# Shaping an antibody Fv against a DUF3224 protein

The target is a DUF3224 domain-containing protein from Alteromonadales.

Target sequence: MTATGTFEVDLSPQKDEAAPVGRMLIDKTYQGDLVGKGIGQMISKRTDNGVAVYFAIEEFEGTLQGKSGTFTLLHNGKMSAEVQSLDITILEGSASGELTGLTGAMRIIQQDGKHSYELDFEL

Starting Fv, numbered sequentially along each chain: VH: EVQLVESGGGLVQPGGSLKLSCAASGFTFSDYHINWVRQAPGKGLEWVARINSESNNSDTYYADSVKDRFTISRDDSKNTAYLQMNNLKTEDTAVYYCARDDYPDDDPFDYWGQGTLVTVSS VL: QTVVTQEPSLTVSPGGTVTLTCGSSTGVPLVWLLINWVQQKPGQAPRGLIGSSGFRISGTPARFSGSLLGGKAALTLSGVQPEDEAEYYCLLEYSLYGVFGGGTKLTVL

All structures and binding effects described here are computed predictions, and none has been measured in a laboratory.

## The light-chain aromatics and their neighbours

Trial 1 puts serine in place of heavy Asn56, phenylalanine in place of light Trp32 and threonine in place of light Ser53. The predicted verdict is neutral, so the starting design remains the incumbent, the best so far. Heavy Ser56 preserves a hydrogen bond to target Asp48. Light Phe32 gives up target Val53 and Gln84 but still covers the largely nonpolar patch formed by target Ala52, Tyr54 and Met79.

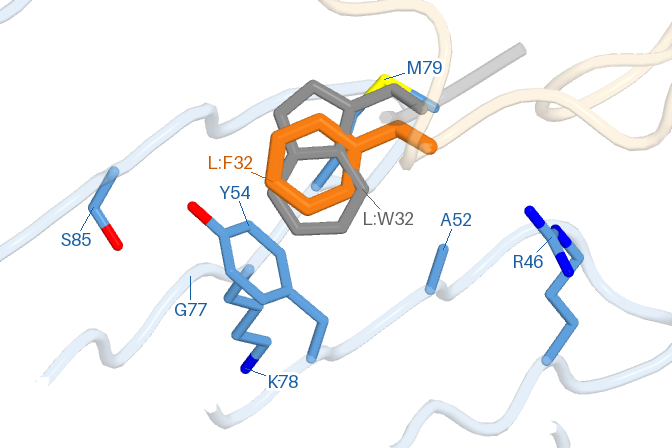
Phenylalanine (orange) in place of light Trp32 (gray), with target residues including Arg46, Tyr54 and Met79 (blue). These views use one predicted model apiece and draw its polar contacts as dashes; the discussion ignores those that don't recur across predictions.

When trial 2 introduces isoleucine in place of light Leu30 and leucine in place of light Gly54, predicted binding weakens. Ile30 reaches target Tyr54 and Met79, and Leu54 meets target Pro13 and Met24. However, heavy Asn52 loses its hydrogen bond to the target Asp48 backbone, and light Trp32 and Phe55 shed some packing. The new contacts may come at the expense of established ones.

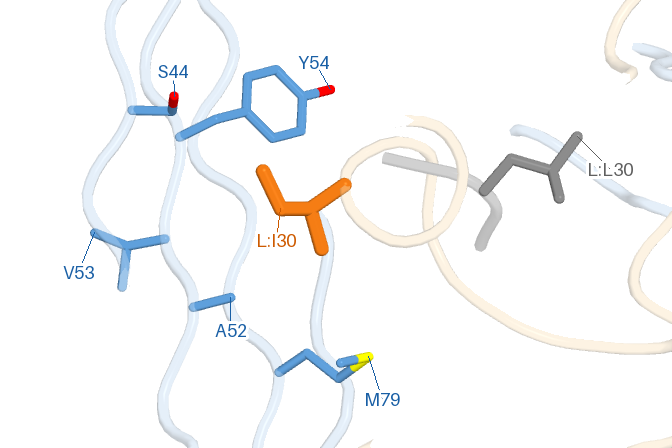
Isoleucine in place of light Leu30, overlaid near target Tyr54 and Met79.

With phenylalanine in place of light Trp32, methionine in place of light Leu33 and valine in place of light Leu96, trial 3 is expected to bind much like the incumbent. The smaller ring keeps target Tyr54 and Met79, Met33 adds a backbone hydrogen bond to target Arg46, and Val96 still rests against target Asn49.

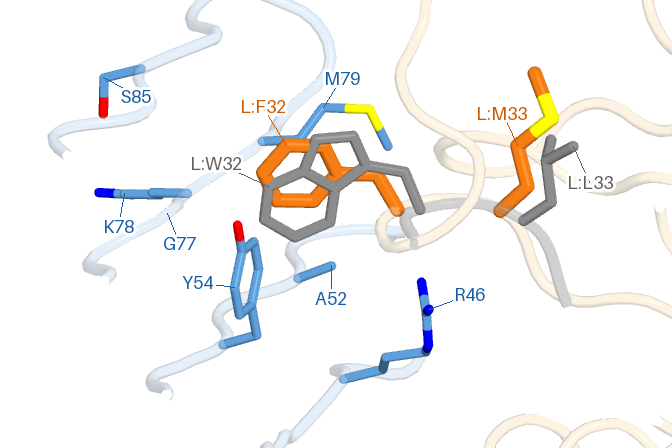
Phenylalanine and methionine in place of light Trp32 and Leu33, with target Arg46, Tyr54 and Met79.

Trial 4 tries asparagine in place of light Gly27, leucine in place of light Phe55 and isoleucine in place of light Tyr94, and seems neutral for modelled binding. Leu55 lies along target Pro13, Gln14 and Lys15 as the ring did, suggesting that aromaticity is optional there. Ile94 loses the tyrosine's contact with target Met79 at no evident net cost.

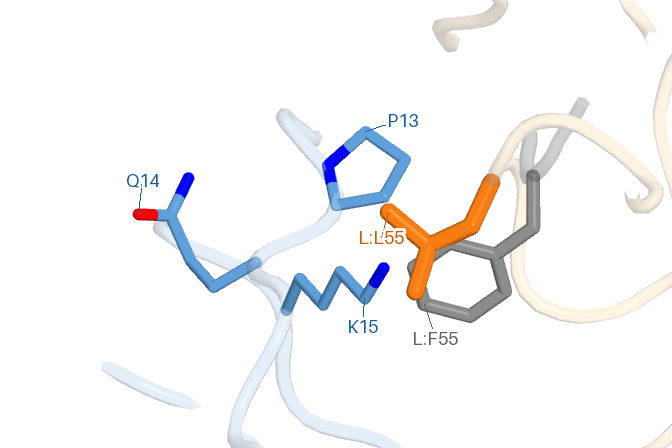
Leucine in place of light Phe55, beside target Pro13, Gln14 and Lys15.

## Around target Arg46 and Asp48

For trial 5, with serine in place of heavy Asn56 and glycine in place of heavy Pro104, the computed verdict is little change. Serine again hydrogen-bonds to target Asp48. Glycine abandons the proline's packing along target Arg46 to Asp48, which appears dispensable in this setting.

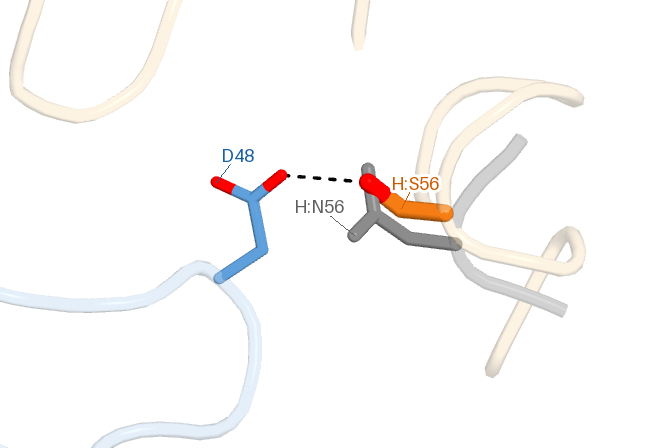
Serine in place of heavy Asn56, beside target Asp48.

When trial 6 brings in tyrosine in place of heavy His33, histidine in place of light Thr26 and asparagine in place of light Trp32, predicted binding is far weaker. The variant cannot be placed reliably on the target, so its contacts are unknown. Putting a polar amide on tryptophan's nonpolar patch could be costly, as could crowding target Asp48 with tyrosine, but no substitution can be singled out.

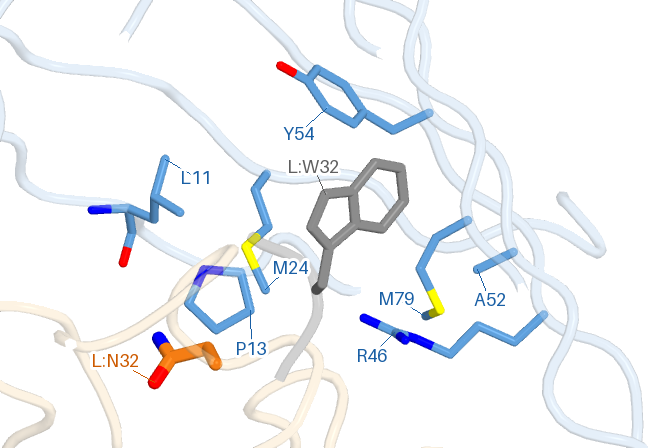
Asparagine in place of light Trp32, laid onto the incumbent's pose near target Arg46, Tyr54 and Met79.

With aspartate in place of heavy Asn56 and valine in place of light Leu33, trial 7 is expected to bind worse. Aspartate sets a negative charge beside target Asp48, where asparagine and serine can both donate a hydrogen bond. Heavy His33 and Asn52 also let go of that residue. Repulsion is a likely cause, although Val33 also loses a faint contact with target Arg46.

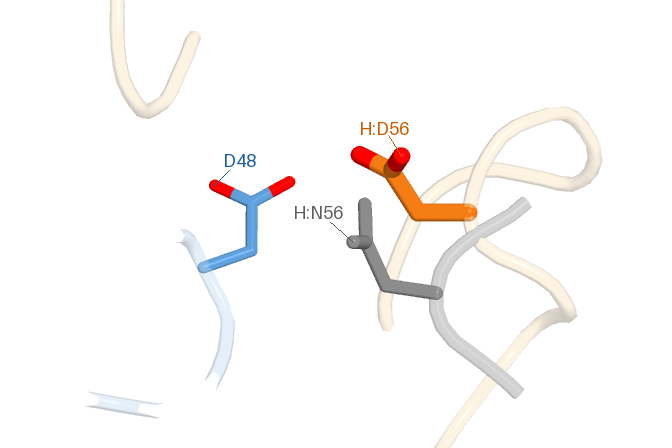
Aspartate in place of heavy Asn56, beside target Asp48.

Trial 8 tries leucine in place of light Val31, glutamate in place of light Ser53 and aspartate in place of light Ser95, and seems to hurt modelled binding. Leu31 loses valine's packing against target Met42 and Tyr54, and Asp95 cannot reproduce serine's hydrogen bonds to the target backbone at Gly50 and Ala81. Glu53 gains a hydrogen bond to target Ser44, but the Fv shifts, and light positions 31 and 32 both lose their backbone bonds to target Arg46.

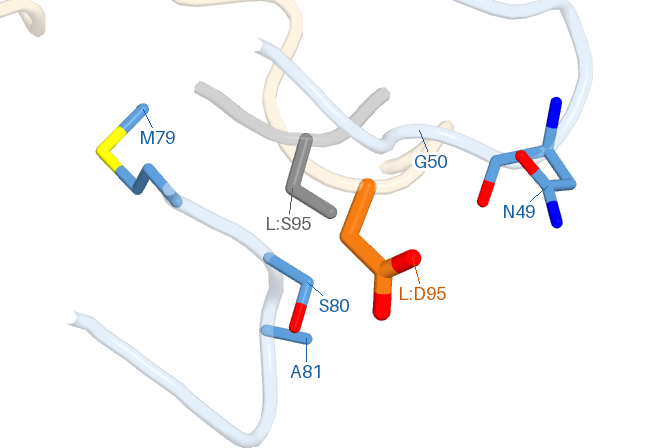
Aspartate in place of light Ser95, near target Gly50, Ser80 and Ala81.

## Light position 53 and the heavy-chain loops

For trial 9, with glycine in place of heavy Tyr103, phenylalanine in place of light Trp32 and tyrosine in place of light Ser53, the predicted verdict is beneficial. All three substitutions pass into the new incumbent. Where serine only grazed the target, Tyr53 lies against target Val21, Gly22 and Arg46. Heavy Tyr103 had little contact to lose, and nearby heavy Asp105 now forms a salt bridge with target Lys45. Since light Phe32 featured in two neutral trials, the other substitutions are likelier contributors, though neither is isolated.

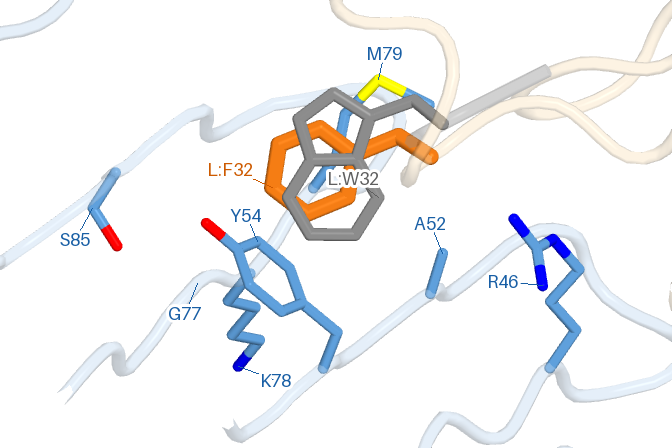
Phenylalanine in place of light Trp32, with target Arg46, Ala52, Tyr54 and Met79.

When trial 10 introduces asparagine in place of heavy Asp105, threonine in place of light Tyr53 and alanine in place of light Gly54, computed binding weakens. Uncharged Asn105 trades the salt bridge for a hydrogen bond to the target Arg46 backbone, and short Thr53 merely brushes target Met24. Light Leu68 and Gly70 also lose their backbone pairing with target Leu11 and Val9. Any of these losses could matter.

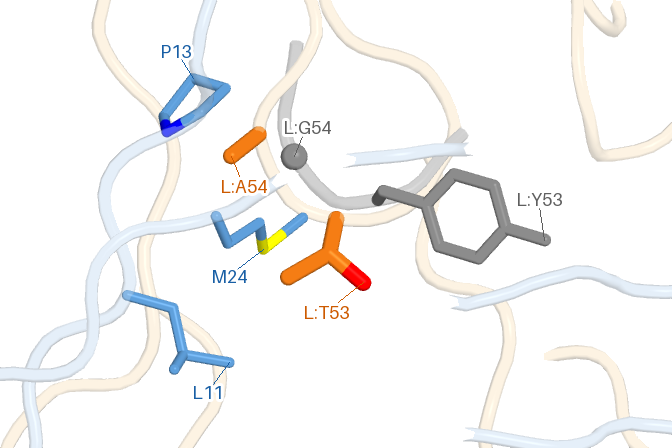
Threonine and alanine in place of light Tyr53 and Gly54, overlaid near target Leu11, Pro13 and Met24.

With asparagine in place of heavy His33 and glycine in place of heavy Pro104, trial 11 is expected to bind worse. Histidine both hydrogen-bonds to and packs against target Asp48, whereas asparagine hardly reaches it. Gly104 drops the contact with target Arg46. That glycine was tolerated in trial 5, which points tentatively to the loss of histidine, though the incumbent has since changed.

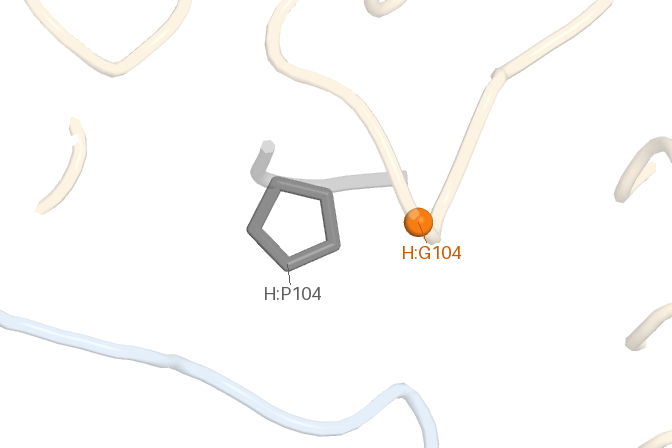
Glycine in place of heavy Pro104, overlaid with no target residue near enough to draw.

## The light-chain loop facing target Tyr54 and Met79

Trial 12 tries proline in place of light Val31 and glycine in place of light Phe32, and seems to help modelled binding. Both substitutions join the incumbent. The ring's packing disappears, as do both positions' backbone bonds to target Arg46, but neighbours take over the patch. Light Leu30 settles on target Ala52 and Tyr54, light Pro29 meets target Met79, and light Pro31 stays against target Tyr54. Rigid proline next to flexible glycine probably permits a different loop shape.

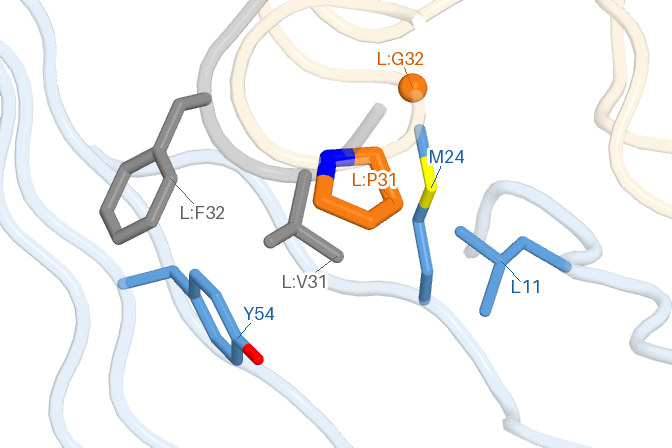
Proline and glycine in place of light Val31 and Phe32, overlaid near target Leu11, Met24 and Tyr54.

For trial 13, with phenylalanine in place of light Gly32, threonine in place of light Tyr53 and alanine in place of light Gly54, the predicted verdict is detrimental. The ring reclaims its patch, light Pro29 and Leu30 lose their packing there, and the Fv shifts. Thr53 also forfeits tyrosine's contacts with target Gly22 and Lys45 and its hydrogen bond to the target Arg46 backbone.

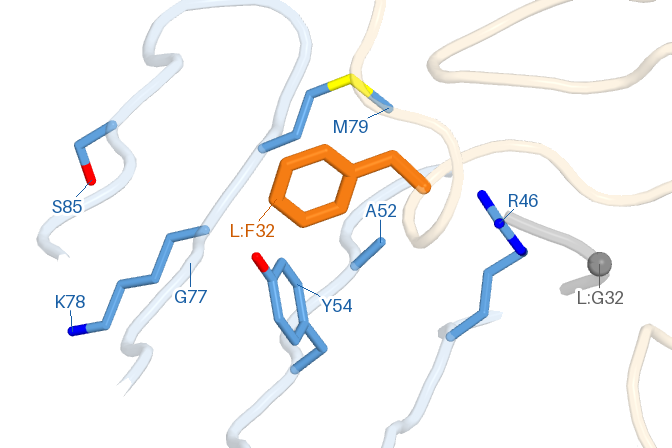
Phenylalanine in place of light Gly32, overlaid near target Arg46, Tyr54 and Met79.

When trial 14 introduces asparagine in place of heavy His33 and phenylalanine in place of light Gly32, predicted binding weakens. Asn33 keeps a hydrogen bond to target Asp48 but lacks histidine's packing. Phe32 again occupies the patch while light Pro29 and Leu30 leave it, suggesting that the two arrangements compete for one surface.

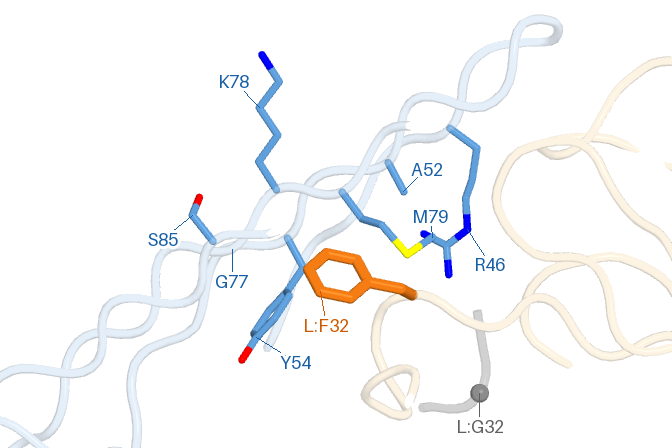
Phenylalanine in place of light Gly32, overlaid near target Ala52, Tyr54 and Met79.

## The whole interface

The best design comes from trial 12 and differs from the start by heavy Gly103 and light Pro31, Gly32 and Tyr53. It is predicted to bind far better than the starting Fv, with moderate confidence in the modelled interface.

Final Fv: VH: EVQLVESGGGLVQPGGSLKLSCAASGFTFSDYHINWVRQAPGKGLEWVARINSESNNSDTYYADSVKDRFTISRDDSKNTAYLQMNNLKTEDTAVYYCARDDGPDDDPFDYWGQGTLVTVSS VL: QTVVTQEPSLTVSPGGTVTLTCGSSTGVPLPGLLINWVQQKPGQAPRGLIGSYGFRISGTPARFSGSLLGGKAALTLSGVQPEDEAEYYCLLEYSLYGVFGGGTKLTVL

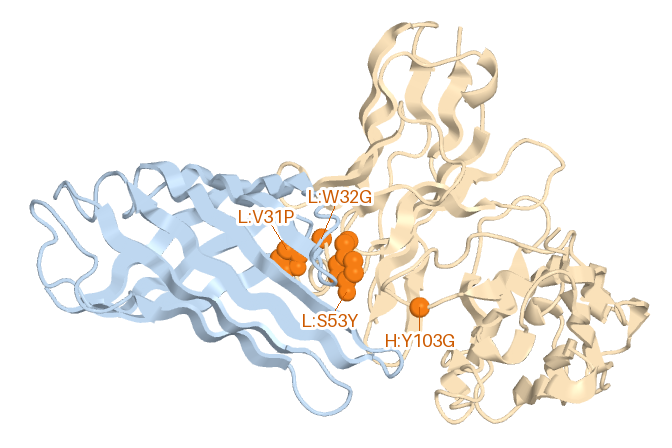
The final complex, with the target pale blue, the binder pale orange and substituted side chains as orange spheres.

The predictions favor nonpolar cover for target Ala52, Tyr54 and Met79. An aromatic ring at light position 32 can supply it, but light Pro29 and Leu30 appear to serve better when followed by proline and glycine. At light position 53 they favor tyrosine, which is long enough to pack near target Gly22 and hydrogen-bond to the target Arg46 backbone.

Around these contacts, the favored design complements the target's charges. Heavy Asp105 pairs with target Lys45 and light Glu93 with target Arg46, while heavy His33, Arg50 and Asn52 hydrogen-bond to target Asp48 or its backbone. Light Ser95 offers a small donor to the backbone of target Gly50 and Ala81, and light Leu68, Gly70 and Gly71 pair backbone to backbone with the target strand at Val9 and Leu11.

Because every trial combines substitutions, the cautions are inferences. The predictions disfavor acidic side chains at heavy 56 and light 95, replacing heavy His33, shortening light Tyr53, enlarging light Gly54, and restoring a ring at light 32 once its neighbours fill the patch.